# Designing a minibinder for a wasp thiamin pyrophosphokinase

The starting design is a 93-residue minibinder that sits with its second and third helices against thiamin pyrophosphokinase 1 (isoform X2, possibly a single domain of it) from braconid wasps. Every structure and binding change here is a computer prediction, not an observation.

Target sequence: MTNSIDAVMPVNGKILETLWNPVEIFKRPRQVKYAVLITNRPISLSEDVVMPIWKEAMIKIAIDGGADVWLEYIGPLAEEIFKGNYPELVPTLITGDFDSILPETLNKFKSLEVQIIETQDQNYTDLSKALIQLAVHCKTRNISLDVVYVFVGNGGRFDHIMATINTLYKSKTLMGDNHVEKIILVSGNSLSWLLRAGKHRIKIPEILHEKNSWAGLIPMGCTANASTTGLKWNPSTPLNFGGMVSTSNTYDGSPEVTVNTDSDIIWTMGIEPLLEMTNIC

Starting binder: EEEDGESREEREERLERTLDRIEERFPDNDLVSNIVDVLKDNLDNPDFPYYIQAVLQQFSADDFDDDDDDDDDDDLDEALDILADMYDLLTDN

The two are predicted to dock like this:
């Protein structure tokens, strides 16, 4: 009688369902309480997309050489922030072991109201350490976040991409009781994040249906028994490397995708059609 | 025979007692209470020493704030001194 694909570990006697609206910040960033983390990878998204997202973030963290990436990204405005203009463009925190940030960049930021935190522990990635710093920052200041967005760039070293995904798997332990359930990677024109074992509903904007945007379910940790609705191909067999992996999937027209999984699994989705809409002059 | 020290659970209980004493010493200081709370939340976290370090870094980095004889600033400084000693003991400095 029992169906293992529907078996989900309950919490407090009920099966928790997580609701995702991952694209809200691209439309109405003021409706979301979030942090933005910039890693040492180029930001390929246009300024018309990024600037509102940065400006409305409650906490802005530049990780190591991510501070240099940010200054390069904002271009001529970089000199203006050091003159005291555009304070909204200044990070809240700059963290890292500082092996990649330029020393002159660090010295310039010391003259501003930026908290500069050198983290020398070599047993952790810079991103993992930044998440702990974020947890401490929020808890000690009574700040509640709905979601964390991490700008990880498009491409780059494969082992760094894997380390970033591993940090998603570790994030609940890293952040303890201050864990923010929603940590979303922004990689060029796509979003990726961890769906923990349980039930999930993901809102899909109509434009992504209309343009047949891609989606995927990647069983990085272990075999996942996942059942889904709202995708063009809804898997009904275990997902695992060496077997079935859901790539180049798309949507069936439903306003949301549902995922019920017995193991943690990576969700990834393209958002390029949404970004093209925001570029209308 | 062996004079092995604390078990993991005994160490956590000792650390919790220290955190309780900090909280009891400064009961009306909201910032100290919040600091104690985040550390208590992570006593069983393998990354606990890094949480202490993060607290020390975030509040010691504000040394350039206006200094005056505010008792709340003295409370924080005292709490941070105790936490720095705790960190040193955990990391074998």
């Amino acid at each position: 009688m029992t169906n293992s694909i529907d078996a989900v570990m309950p919490v407090n006697g009920k099966i928790l369902e997580t609701l995702w609206n991952p694209v809200e910040i691209f439309k109405r960033p003021r409706q979301v309480k979030y942090a933005v983390l910039i890693t040492n990878r180029p930001i390929s998204l246009s300024e018309d997309v990024v600037m509102p997202i940065w400006k409305e973030a409650m906490i802005k963290i530049a990780i190591d050489g991510g501070a240099d990436v940010w200054l390069e990204y904002i271009g001529p405005l970089a000199e203006e922030i050091f003159k005291g203009n555009y304070p909204e463009l200044v990070p809240t925190l700059i963290t890292g072991d500082f092996d990649s940030i330029l020393p002159e960049t660090l010295n310039k930021f010391k003259s501003l109201e930026v908290q500069i935190i050198e983290t020398q522990d070599q047993n952790y990635t810079d991103l993992s350490k930044a998440l702990i710093q974020l947890a401490v920052h929020c808890k000690t200041r009574n700040i509640s976040l709905d979601v964390v967005y991490v700008f990880v760039g498009n491409g780059g070293r494969f082992d760094h991409i894997m380390a970033t995904i591993n940090t998603l798997y570790k994030s609940k332990t890293l952040m303890g009781d201050n864990h923010v359930e929603k940590i979303i990677l922004v990689s060029g024109n796509s979003l990726s994040w961890l769906l923990r074992a349980g039930k999930h509903r993901i809102k899909i904007p109509e434009i992504l249906h209309e343009k047949n945007s891609w989606a995927g379910l990647i069983p990085m940790g272990c075999t996942a028994n996942a059942s889904t609705t709202g995708l063009k191909w809804n898997p009904s067999t275990p997902l695992n490397f060496g077997g079935m992996v859901s790539t180049s999937n798309t949507y069936d027209g439903s306003p949301e995708v549902t995922v019920n999984t017995d193991s943690d699994i990576i969700w990834t989705m393209g958002i390029e059609p949404l970004l093209e809409m925001t570029n209308i002059c | 025979e062996e004079e092995d020290g604390e078990s993991r659970e005994e160490r956590e209980e000792r650390l919790e007692r220290t955190l309780d004493r900090i909280e009891e010493r400064f009961p009306d200081n909201d910032l100290v209470s919040n600091i104690v709370d985040v550390l208590k939340d992570n006593l069983d976290n393998p990354d606990f020493p890094y949480y202490i370090q993060a607290v020390l870094q975030q509040f010691s980095a504000d040394d350039f704030d206006d200094d005056d004889d505010d008792d709340d600033d003295d409370d924080l400084d005292e709490a941070l001194d105790i936490l720095a000693d705790m960190y040193d003991l955990l990391t074998d400095n």

Residues numbered above 100 belong to the target, and the rest to the binder. Both binder helices lie against the target helix that includes Ile132, Gln133, Val136 and Thr140, while the loop joining them reaches Tyr124 and Thr173. Each mutant is compared with its parent, the best design so far.

## Helix 2 and the connecting loop

How does histidine in place of Asn34, with phenylalanine in place of Asn45, look for binding? Poor; predicted binding deteriorates sharply. The asparagines hydrogen-bond to the target backbone at Thr140 and Thr173, respectively. The new rings rest against those residues without making the bonds, which suggests that packing is a poor trade here.

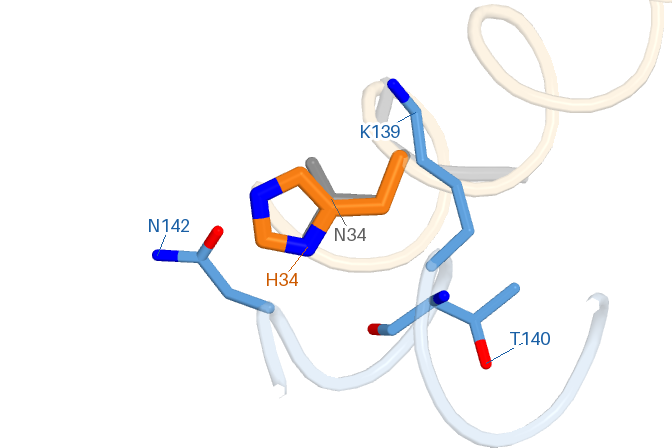
Histidine in place of Asn34 near Lys139, Thr140 and Asn142, with the old side chain gray, the new one orange and the target blue. Each close-up shows one of several predicted models, with close polar atoms joined by dashes; the text follows the consensus of the predictions, so the two can differ.

True or false: with glycine in place of Asp47, isoleucine in place of Tyr50 and arginine in place of Tyr51, the mutant binds less tightly than the parent. True, it is predicted to bind far less tightly, and it cannot be placed reliably on the target. In the parent, Asp47 hydrogen-bonds to Tyr124, and both tyrosines lean on Ile132. Glycine cannot supply that side-chain bond, and arginine brings charge to a greasy patch, but the blame cannot be assigned.

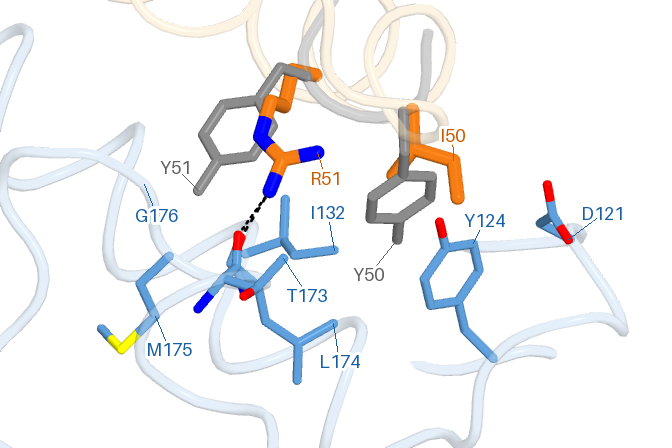
Arginine in place of Tyr51 and isoleucine in place of Tyr50, near Tyr124, Ile132 and Leu174.

Would isoleucine in place of Glu12, with tyrosine in place of Val38, make binding worse or better? Better, by prediction. Position 12, in helix 1, has no lasting target contact either way. Tyr38 keeps valine's contacts with Val136 and Lys139 and also reaches Ala135. Its broad ring is the likelier contributor, though it is not tested alone. This mutant becomes the parent.

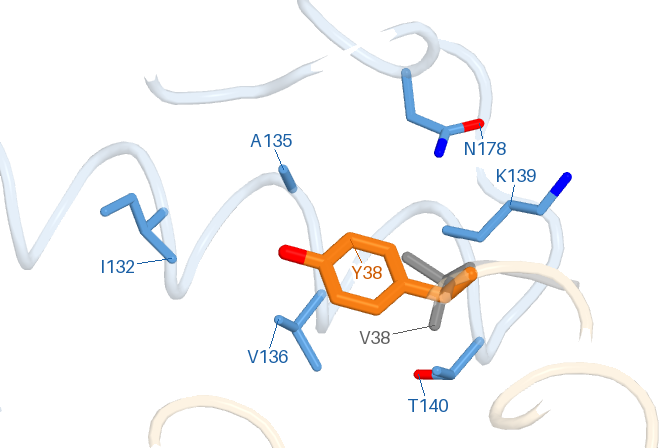
Tyrosine in place of Val38, beside Ala135, Val136 and Lys139.

## Helix 3 and its neighbors

If glycine were put in place of Ala54, histidine in place of Gln58 and serine in place of Asp62, would you expect a stronger or weaker binder? Weaker, in the model. Gly54 keeps its backbone bond to Gln133, and position 62 stays off the target. His58 preserves most of glutamine's contacts but loses the bond to the Gln133 backbone. That loss may matter, as may glycine's tendency to loosen a helix.

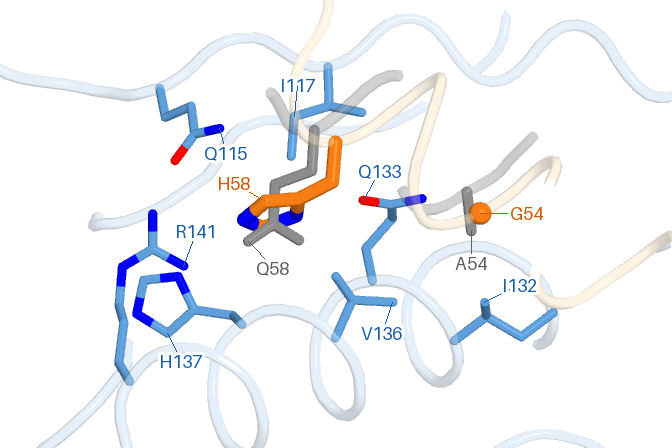
Histidine in place of Gln58 and glycine in place of Ala54, near Gln133, Val136 and Arg141.

How does alanine in place of Leu31, with asparagine in place of Gln57, look for binding? Poor; computed binding falls steeply. Position 31 only grazes Thr140 before and after. Gln57 rests on Thr119 and hydrogen-bonds to Gln133, whereas asparagine, one carbon shorter, seems unable to reach well enough for either.

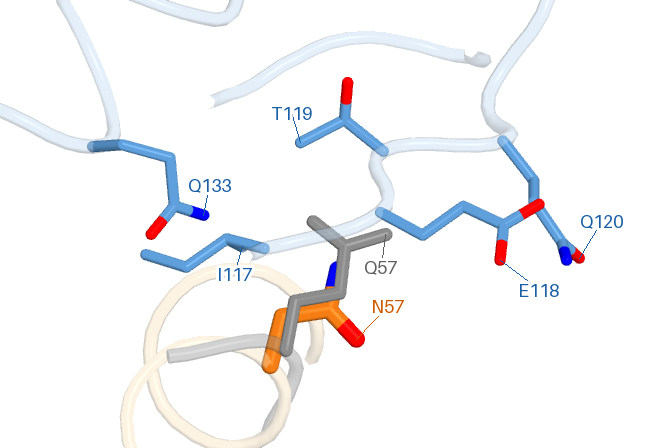
Asparagine in place of Gln57, near Thr119 and Gln133.

True or false: aspartate in place of Asn45, with aspartate in place of Phe59, weakens binding. True; the predicted loss is large, and the pose becomes uncertain. Aspartate lacks the amide hydrogens with which Asn45 can bond to the Thr173 backbone, and it offers no ring to replace Phe59 against Thr140. Either could be costly.

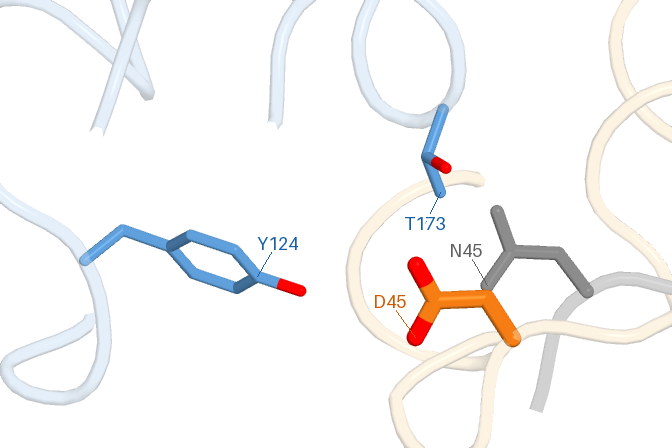
Aspartate in place of Asn45, near Tyr124 and Thr173.

Would aspartate in place of Tyr50, with lysine in place of Gln57, make binding worse or better? Much worse, the model predicts. Tyr50 lies against Asp121 and Tyr124. Aspartate gains a hydrogen bond to Tyr124 but sets its negative charge beside that of Asp121, probably causing repulsion. Lys57, like asparagine before it, loses the bond to Gln133.

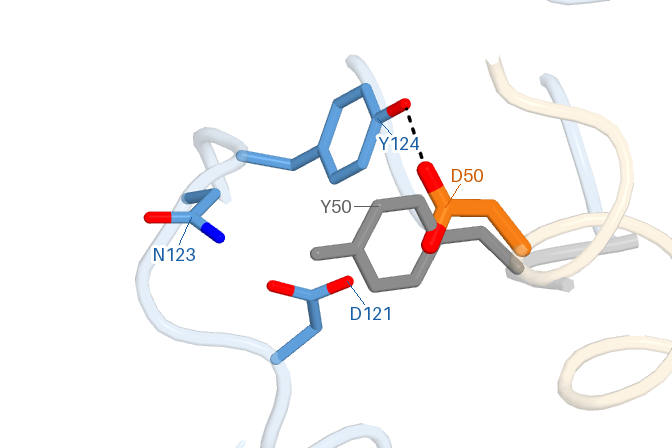
Aspartate in place of Tyr50, beside Asp121 and Tyr124.

## Around Thr140 and Val136

With threonine in place of Leu31 and glutamate in place of Ile35, is the binder stronger or weaker? It is predicted to be far weaker, with no dependable pose. Both original helix 2 residues merely brush Thr140, so target contacts explain little. Polar replacements may disturb the binder's own hydrophobic packing.

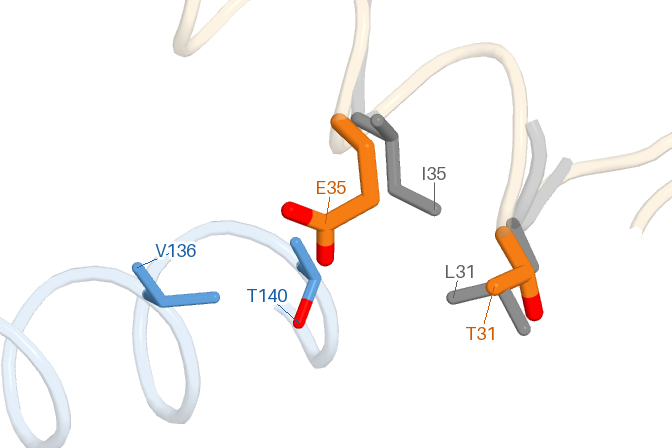
Threonine in place of Leu31 and glutamate in place of Ile35, near Val136 and Thr140, with the mutant laid onto the parent's pose.

How does binding look with histidine in place of Asn34, methionine in place of Ala54 and phenylalanine in place of Gln58? Poor; it is expected to drop substantially. His34 keeps the Thr140 bond this time, and Met54 adds packing against residues including Lys129 and Ile132. Phe58, however, cannot make glutamine's side-chain bonds to Gln133 and Arg141, and Gln57 also lets go of Gln133. The added nonpolar contact apparently fails to compensate.

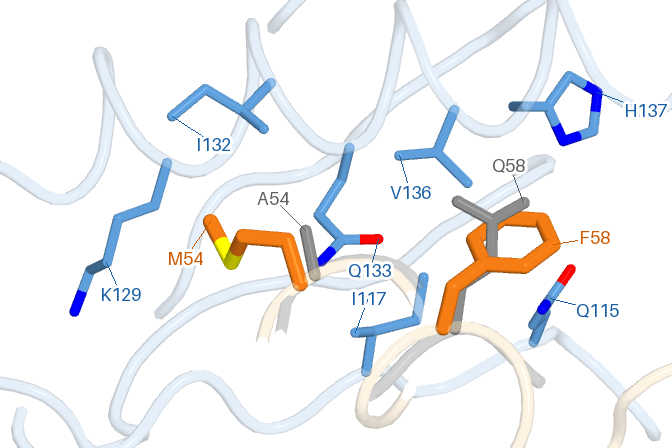
Phenylalanine in place of Gln58 and methionine in place of Ala54, near Ile117, Ile132, Gln133 and Val136.

## The Asp121 side and the end of helix 3

True or false: the mutant with tyrosine in place of Asn34 and histidine in place of Tyr50 binds less tightly than the parent. True, and by a wide predicted margin, with its position on the target unresolved. Tyrosine may be too bulky for asparagine's spot at Thr140, while the more polar histidine may sit less well against Asp121 and Tyr124.

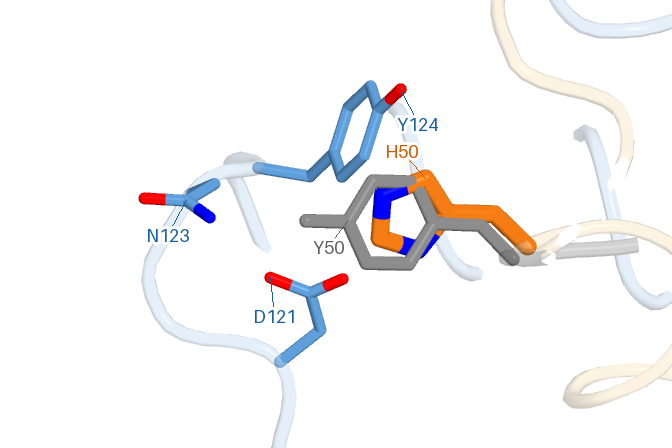
Histidine in place of Tyr50, near Asp121 and Tyr124.

Would glutamine in place of Tyr50, with glutamate in place of Asp62, make binding worse or better? Worse, as modelled. Gln50 hydrogen-bonds to Tyr124 but gives up packing against Asp121, and Glu62 comes only just within reach of Gln115 and Arg141. Position 50 may need nonpolar surface more than a new hydrogen bond.

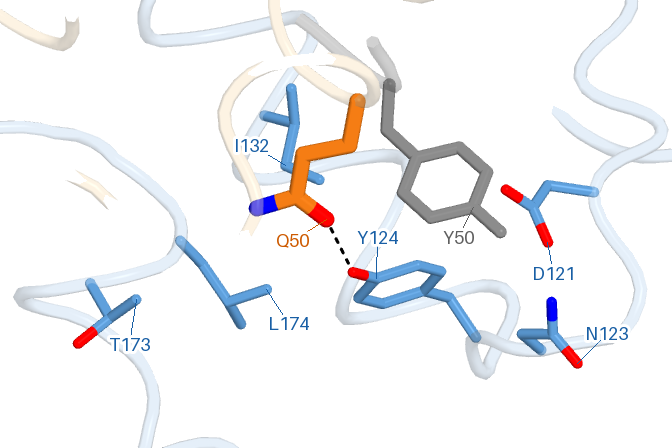
Glutamine in place of Tyr50, near Asp121, Tyr124 and Ile132.

If histidine were put in place of Gln53 and tyrosine in place of Val55, would the result be a stronger or weaker binder? Far weaker by prediction, and no trustworthy pose emerges. Gln53 only skims Asp121, but Val55 sits against Val136, where a large ring could plausibly force the helices apart.

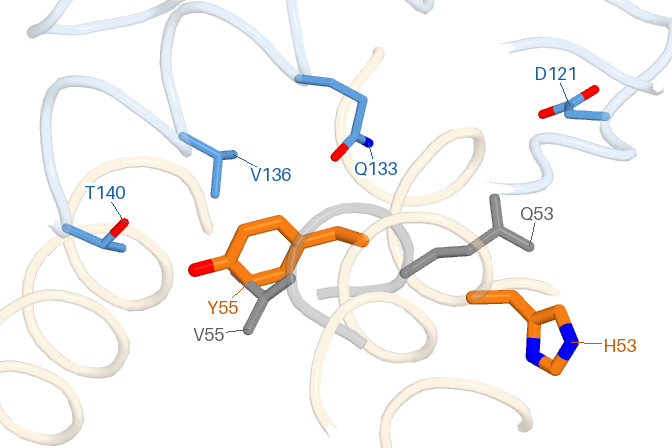
Tyrosine in place of Val55 and histidine in place of Gln53, near Asp121, Gln133 and Val136.

How does valine in place of Ala61, with asparagine in place of Asp62, look for binding? Unremarkable, with predicted binding about unchanged. Ala61 hardly meets Ile116, and Asp62 and both replacements have no persistent target contact. This loop after helix 3 appears peripheral, and the parent is kept.

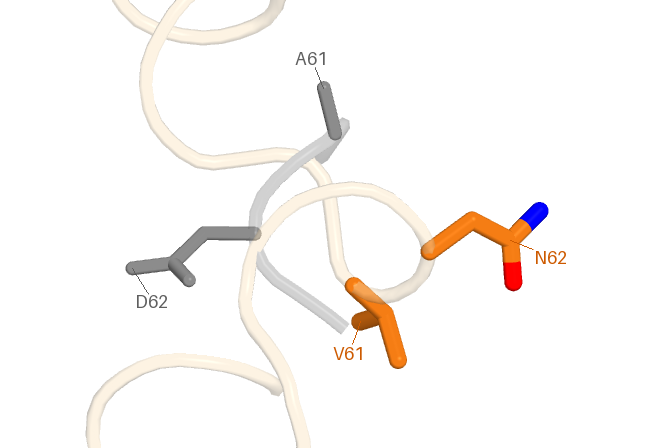
Valine in place of Ala61 and asparagine in place of Asp62, with the parent laid onto the new pose and no target residue near enough to draw.

## Along the start and middle of helix 3

True or false: with glutamate in place of Asp47, isoleucine in place of Tyr50 and isoleucine in place of Tyr51, the mutant binds less tightly than the parent. False; it is predicted to bind more tightly. The longer Glu47 keeps the Tyr124 bond and adds packing on Tyr124, Thr173 and Leu174. Ile50 retains tyrosine's contacts and adds Ile132. Ile51 surrenders Tyr51's packing and its bonds to the backbone of Thr173 and Leu174.

Elsewhere, Tyr38 gains a bond to the Met175 backbone and Pro46 meets Thr173, though Asp41 loses its salt bridge to Lys139. The smaller side chains may let the binder settle differently. Ile50 also appeared in the much weaker mutant with Gly47 and Arg51, so its neighbors evidently matter. All three substitutions pass into the new parent.

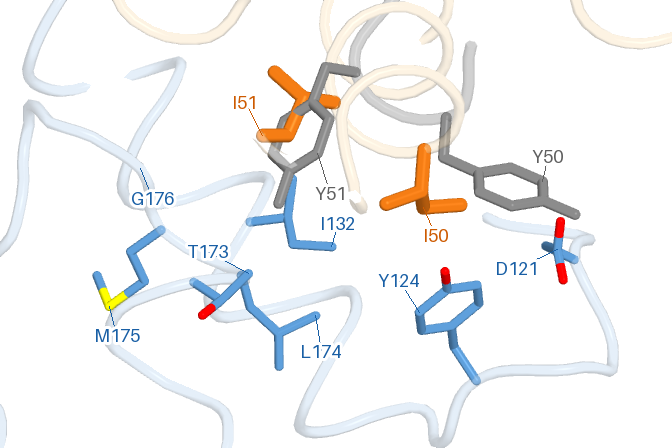
Isoleucine in place of both Tyr50 and Tyr51, near Asp121, Tyr124, Ile132 and Leu174.

Would glutamate in place of Val55, with histidine in place of Gln57, make binding worse or better? Much worse in the prediction, which leaves the pose in doubt. Glutamate puts charge where valine meets the nonpolar Val136, and histidine may not reproduce glutamine's bond to Gln133.

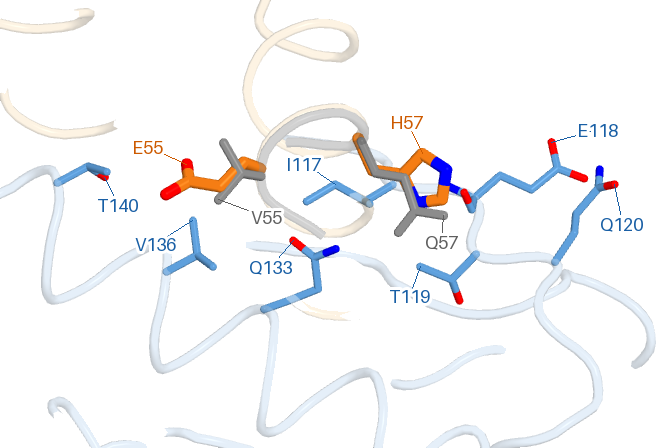
Histidine in place of Gln57 and glutamate in place of Val55, near Thr119, Gln133 and Val136.

## What the target wants

The best design carries Ile12, Tyr38, Glu47, Ile50 and Ile51. It is predicted to bind far better than the starting design, through a confidently modelled interface.

Final binder: EEEDGESREERIERLERTLDRIEERFPDNDLVSNIVDYLKDNLDNPEFPIIIQAVLQQFSADDFDDDDDDDDDDDLDEALDILADMYDLLTDN

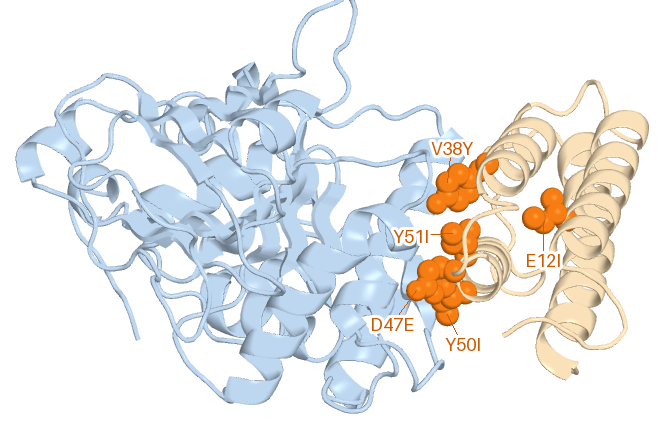
The final complex, with the target pale blue, the binder pale orange and side chains that differ from the start as orange spheres.

Every mutant combines substitutions, so preferences at single positions are inferences. The predictions favor a nonpolar center: tyrosine at 38 over Val136 and Lys139, isoleucine at 50 against Tyr124 and Ile132, small Ala54 and Val55 against Ile132 and Val136, and Phe59 on Thr140. Around it they favor hydrogen bonds of suitable reach, from Asn34 and Asn45 to the backbone at Thr140 and Thr173, from Glu47 to Tyr124, and from Gln57 and Gln58 to Gln133, with Gln58 also holding Arg141. Glu47 and Ile50 are favored together with isoleucine at 51.

The predictions argue against replacing those asparagines and glutamines, putting an acid at 50 beside Asp121, adding bulk or charge at 55, and making positions 31 and 35 polar. Positions 61 and 62 appear to offer more freedom.